# Fitting a nanobody to TonB

A phenylalanine ends the target chain, just after a proline, and offers a binder an aromatic ring at the very tip of the protein. The target is the energy transducer TonB from Mesorhizobium, possibly a single domain of it, and the binder is a nanobody. Every structure and outcome here is a computed prediction, with no experiment behind it.

Target: MADEKRGTADGEDRSAQAASKGKRQKEAGTAAEDNYRGDVFRKLGSVNRTLPPSLQLAARNNAVVTFVIGRKGNINELRILETSGSAAFDQAALGIVRKAAPFPPIPPQAANANLEFETEIGPF

Starting nanobody: EVQLVESGGGLVQAGESLRLSCAASGSTGSIDVMGWYRQPPGKQREGVAAIDSEGDPYYAESVKGRFAISKANAKNTVYLQMNSLRPEDTAVYYCKVMAGFGSYWGQGTQVTVSS

Numbering is sequential along each chain, with no antibody scheme applied. At the outset, the binder's framework residues Y37, R45 and W105 gather around the target's tail, P123 and F124, while binder K96 hydrogen-bonds to the P123 backbone. Binder V33, A50 and Y58 rest on a target helix bearing P53, S54 and L57. Binder Q44 hydrogen-bonds to target N61, and binder E46 forms a salt bridge with target R60.

Each trial makes replacements in the incumbent, the best binder so far.

## Trial 1

Do G29→F and V33→I in CDR1, with G102→N in CDR3, improve or worsen binding?

Result: Neither; the prediction is neutral, and the incumbent stays.

Binder I33 sits against target P53 just as valine did, so the extra carbon finds no new partner. Positions 29 and 102 have no lasting contact before or after. Elsewhere, binder K96 reaches target Q56 and binder F101 meets target N48, without evident benefit.

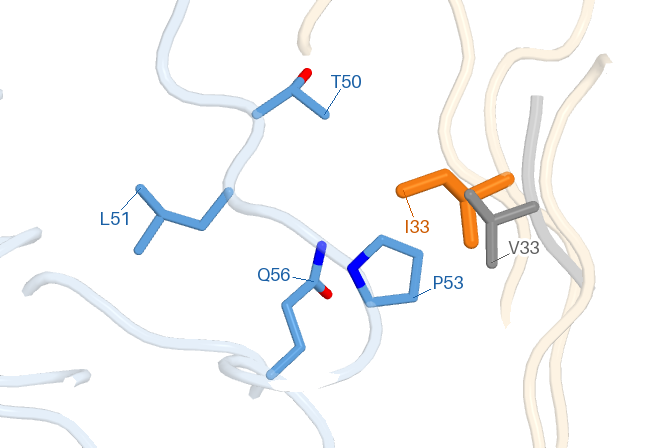
V33→I near target P53 and Q56, with the old side chain gray, the new one orange and target residues blue. Each close-up shows one of several predicted models, with close polar atoms joined by dashes; only those that persist from model to model count as bonds in the text.

## Trial 2

How should D32→P, in CDR1, rank against the incumbent?

Result: Above it in predicted binding, so P32 is carried forward.

Neither residue holds on to the target, yet the pose moves. Binder M98 settles against target Q56 and L57, and binder K96 trades its hydrogen bond to target P123 for packing. Proline restricts the backbone, so it may help indirectly by shaping the loop.

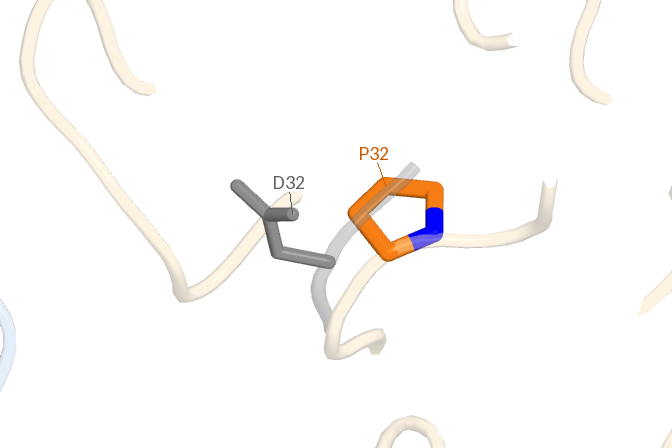
D32→P, with no target residue near enough to be drawn.

## Trial 3

What is your verdict on Y59→N in CDR2 with A99→N and F101→N in CDR3: help, hindrance or neither?

Result: A predicted hindrance, and the incumbent stands.

The binder's F101 ring lay against target G45, V47 and R49, whereas asparagine only brushes G45 and S46. Binder position 99 loses its faint touch on target T50, and 59 stays marginal at target L57. Losing the ring's nonpolar surface is a plausible cause, though no replacement is tested alone.

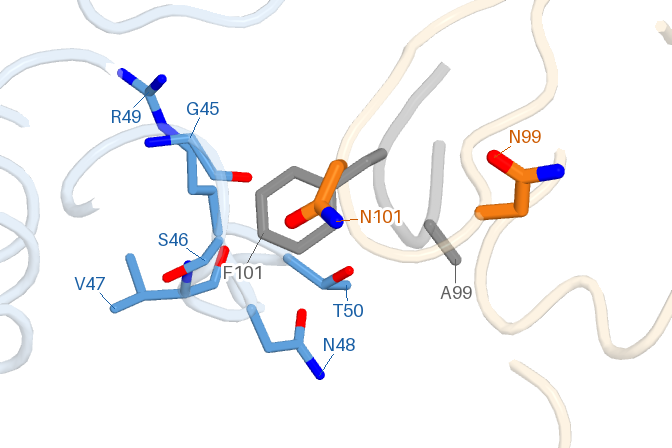
F101→N and A99→N beside target G45, V47, R49 and T50.

## Trial 4

After A50→V in CDR2 and M98→F in CDR3, does binding go down?

Result: Yes, it is predicted to fall, so neither is kept.

Binder V50 adds target P53 to alanine's contact with L57, but binder V33 loses P53 and Y58 loses target S54. Binder F98 still leans on target Q56, while giving up methionine's backbone hydrogen bond there and its contact with L57. The added bulk may displace neighbours along this helix.

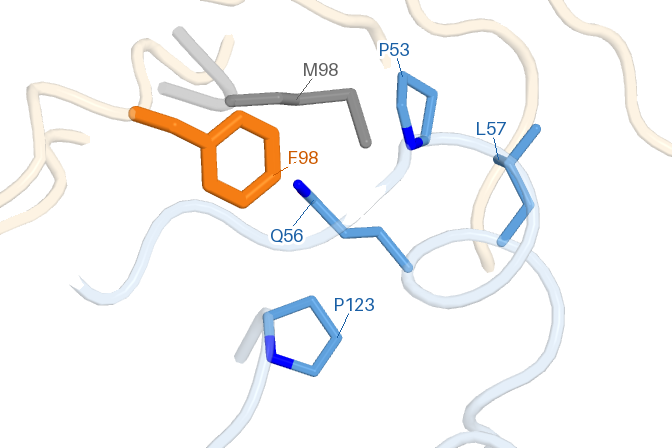
M98→F with target P53, Q56, L57 and P123.

## Trial 5

Is V33→F, in CDR1, predicted to strengthen or weaken binding?

Result: To weaken it, and V33 remains.

The ring keeps valine's partner, target P53, and extends to Q56. Meanwhile, binder M98 comes away from target Q56 and L57, and binder F101 from target G45. Since isoleucine seemed tolerated here, the likely trouble is a much larger side chain crowding CDR3.

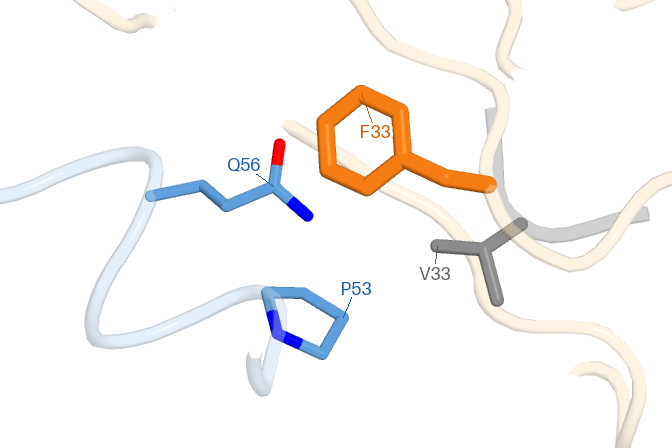
V33→F against target P53 and Q56.

## Trial 6

Can you tell whether A99→D, in CDR3, improves or worsens binding?

Result: It looks neutral in the prediction, so alanine stays.

A glancing contact with target T50 becomes a hydrogen bond from the binder's backbone, which makes no direct use of the new charge. Binder V33 loses target P53 and binder F101 loses target G45, so gain and loss may cancel.

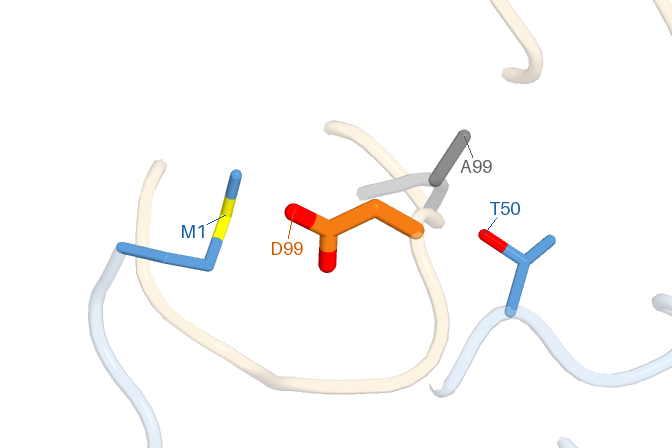
A99→D near target T50 and M1.

## Trial 7

Where does M34→T in CDR1, with F101→L in CDR3, rank against the incumbent?

Result: Higher in predicted binding, and both enter the incumbent.

Binder position 34 has no stable contact in either form. At 101, phenylalanine covered target G45, V47 and R49, whereas leucine lies on L44, G45 and N48. Binder G100 gains a backbone hydrogen bond to target N48, and binder W105 meets target F124. Leucine plausibly nestles better where glycine leaves room on the helix, although T34 may contribute.

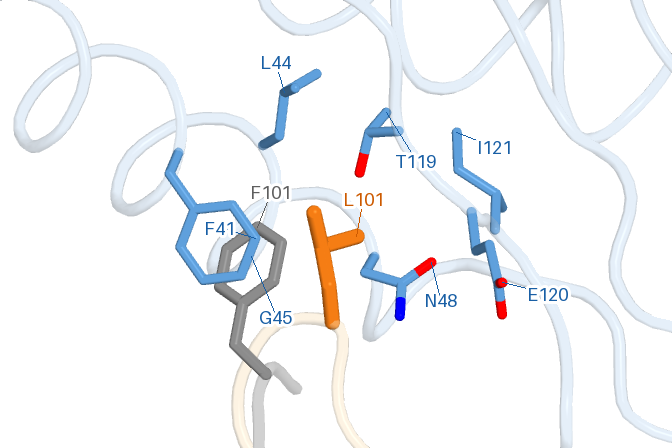
F101→L near target F41, L44, G45 and N48, with the old binder laid onto the new pose.

## Trial 8

Would you call D52→P in CDR2 with S103→V in CDR3 a help, a hindrance or neither?

Result: A severe hindrance to predicted binding; both are discarded.

Binder D52 only grazed target P53, but binder S103 hydrogen-bonded to the backbone of target P123 and rested against F124. Valine lacks the hydroxyl for such a bond, and proline might distort CDR2. The variant has no reliable pose, so these explanations remain guesses.

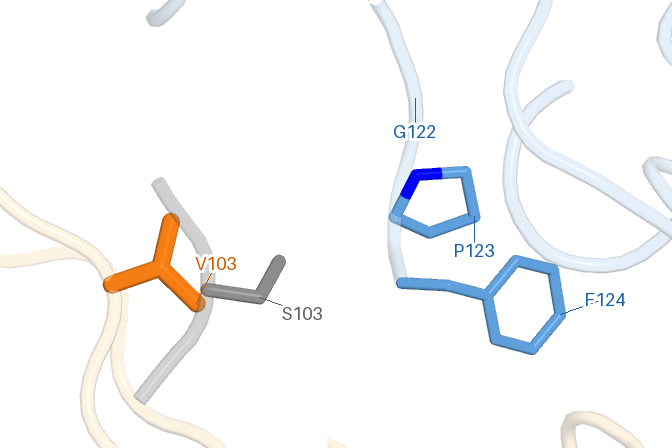
S103→V near target G122, P123 and F124, with the variant laid onto the earlier design's pose.

## Trial 9

Does binding drop with A50→P in CDR2 and G100→T and S103→Y in CDR3?

Result: Yes, the predicted drop is large, and the incumbent holds.

The binder shifts. Its P50 spreads from target L57 onto P53 and Q56, but T100 loses glycine's bond to target N48. Binder Y103 leaves the target's tail and merely skims K5 and T50. Tyrosine does have a hydroxyl, but probably holds it too far out to replace serine's. The blame cannot be divided among the replacements.

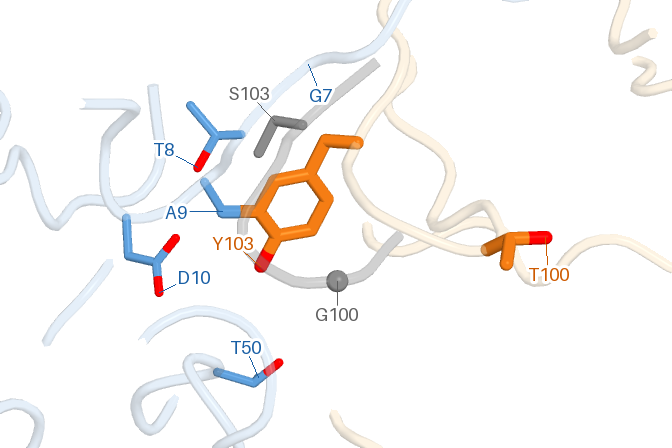
S103→Y and G100→T near target G7 to D10 and T50, with the old binder laid onto the new pose.

## Trial 10

Should we expect M98→I and S103→D, both in CDR3, to strengthen or weaken binding?

Result: Weaker binding is predicted, so neither is adopted.

Binder I98 replaces methionine's light contacts with packing and a backbone hydrogen bond at target Q56. Binder D103, however, loses serine's hold on target P123 and F124; a charged aspartate cannot donate a hydrogen bond to a backbone carbonyl. Binder G100 and L101 also lose target N48 and L44, respectively. Together these losses seem to outweigh the gain.

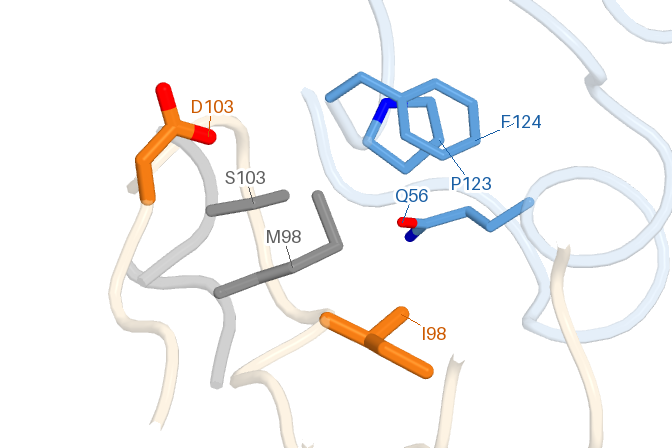
M98→I and S103→D near target Q56, P123 and F124, with the old binder laid onto the new pose.

## Trial 11

Is binding improved or worsened by S30→D in CDR1 with M98→Q and G102→L in CDR3?

Result: Improved, by prediction, and all three are carried forward.

Binder position 30 stays clear of the target, and Q98, like methionine, only brushes it around N48, Q56 and G122. Binder L102 reaches target F41, where glycine made no contact. Covering that aromatic ring with a nonpolar side chain is the likeliest gain, even as binder K96 loses its bond to target Q56, but this trial does not isolate it.

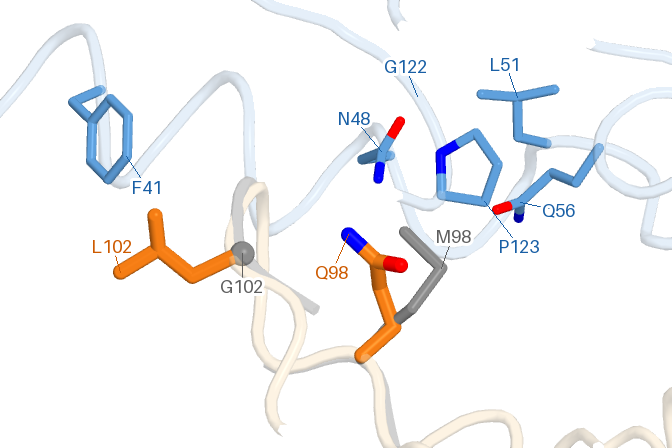
M98→Q and G102→L among target F41, N48, Q56 and G122.

## Trial 12

How would you rank Y58→R in CDR2, with Q98→L and G100→D in CDR3, against the incumbent?

Result: Far below it in predicted binding; none is retained.

Binder Y58 lay on target P53 and S54, Q98 made only light contacts, and G100 bonded to target N48. No trustworthy pose emerges for the variant. Putting charges in place of a packing ring and a flexible glycine could be costly, but there are no new contacts to judge by.

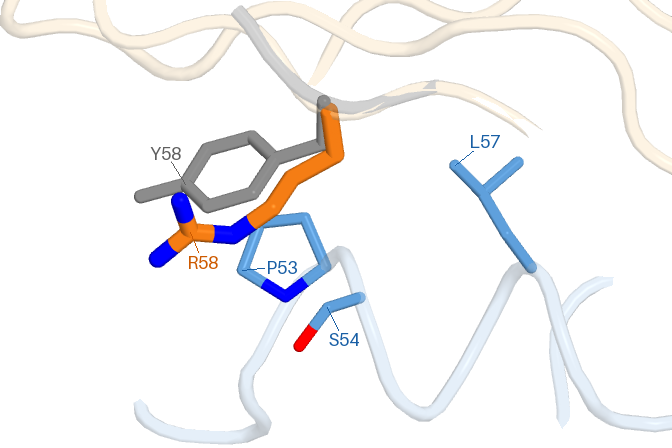
Y58→R near target P53, S54 and L57, with the variant laid onto the earlier design's pose.

## Trial 13

Is L102→F, in CDR3, a help, a hindrance or neither?

Result: A major hindrance in the prediction, so leucine stays.

Binder L102 packed against target F41, while phenylalanine finds no lasting partner. This lone replacement shows that being hydrophobic is insufficient here. Leucine's branched shape apparently fits where a flat, larger ring does not.

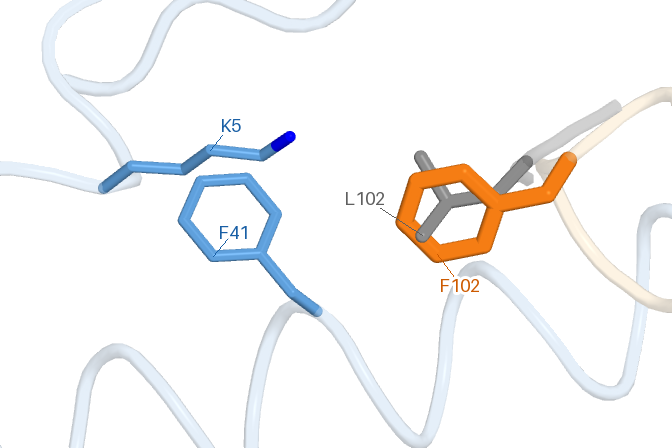
L102→F with target F41 and K5.

## Trial 14

With Y59→L in CDR2 and G100→N in CDR3, does binding fall?

Result: Yes, it is predicted to fall steeply, and both are dropped.

Binder position 59 still only grazes target L57. Binder N100 keeps the backbone bond to target N48 and adds packing on G45, while binder D30 gains a salt bridge to target R49. Yet both binder leucines, 101 and 102, lose target F41, and binder K96 loses its bond to target P123. A side chain at 100 may reshape the loop, though L59 could also matter.

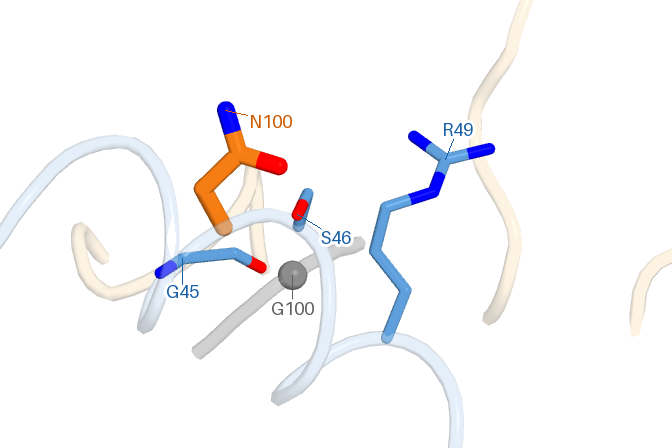
G100→N beside target G45, S46 and R49.

## Trial 15

Is L101→E, in CDR3, expected to strengthen or weaken binding?

Result: To weaken it greatly, by prediction; the incumbent is unchanged.

Binder L101 covered target F41, L44, G45 and N48, whereas glutamate scarcely reaches G45. Binder G100, L102 and S103 lose their holds on target N48, F41 and P123 as well. Burying a charge on this largely nonpolar patch is presumably too costly, which agrees with asparagine's poor contact here earlier.

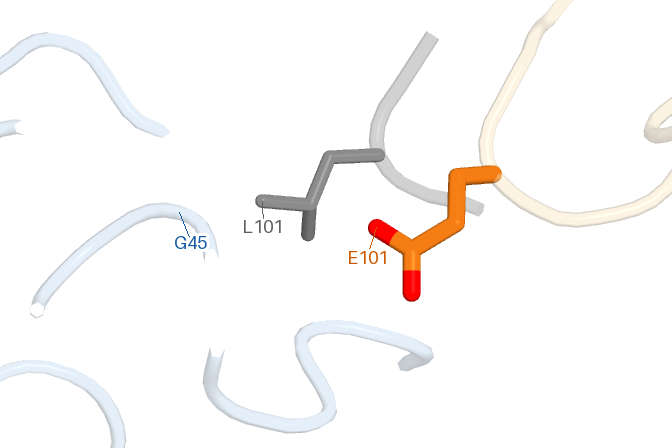
L101→E near target G45, with the old binder laid onto the new pose.

## Trial 16

Does S103→T, in CDR3, improve or worsen binding?

Result: Neither; predicted binding is about level, and serine stays.

Threonine preserves the binder's hydrogen bond to the backbone of target P123 and adds packing on P123 and F124, without evident benefit. Unlike valine, tyrosine and aspartate, it keeps a hydroxyl close to the main chain, which appears to be what this position needs.

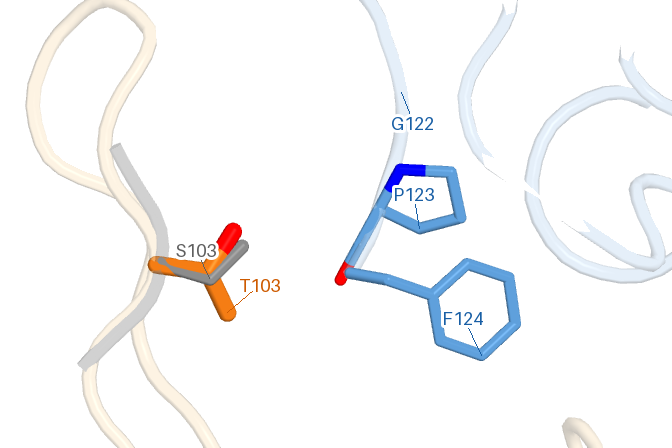
S103→T beside target G122, P123 and F124.

## What the target wants

The best design comes from trial 11 and carries S30→D, D32→P, M34→T, M98→Q, F101→L and G102→L. Its predicted binding is far better than the starting nanobody's, and its interface is modelled with confidence.

Final nanobody: EVQLVESGGGLVQAGESLRLSCAASGSTGDIPVTGWYRQPPGKQREGVAAIDSEGDPYYAESVKGRFAISKANAKNTVYLQMNSLRPEDTAVYYCKVQAGLLSYWGQGTQVTVSS

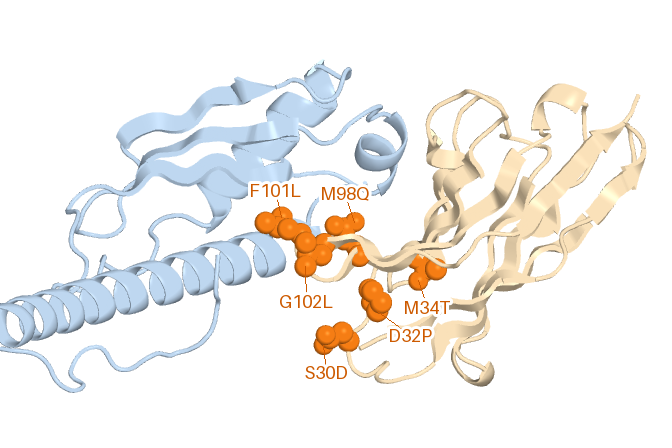
The final complex, with the target pale blue, the binder pale orange and side chains that differ from the start as orange spheres.

On the target helix running from F41 to N48, the predictions favor leucines at binder 101 and 102. Beside them they favor glycine at 100, whose backbone bonds to target N48, although every alternative there came with other replacements.

At the target's tail, the favored designs keep binder Y37 against P123 and F124 and binder W105 against F124. Binder K96 and a small hydroxyl residue at 103, serine or threonine, hydrogen-bond to the P123 backbone. Along target P53 to L57, they retain a small A50 and an aromatic Y58 in the binder. Proline at binder 32 is favored too, apparently through an indirect effect.

The clearest replacements to avoid are glutamate at binder 101 and phenylalanine at 102 or 33. More tentatively, the predictions discourage enlarging 50 or 100, or losing the short hydroxyl side chain at 103. An added contact is worth little if it pulls the binder's leucines off target F41 or loosens its hold on the tail.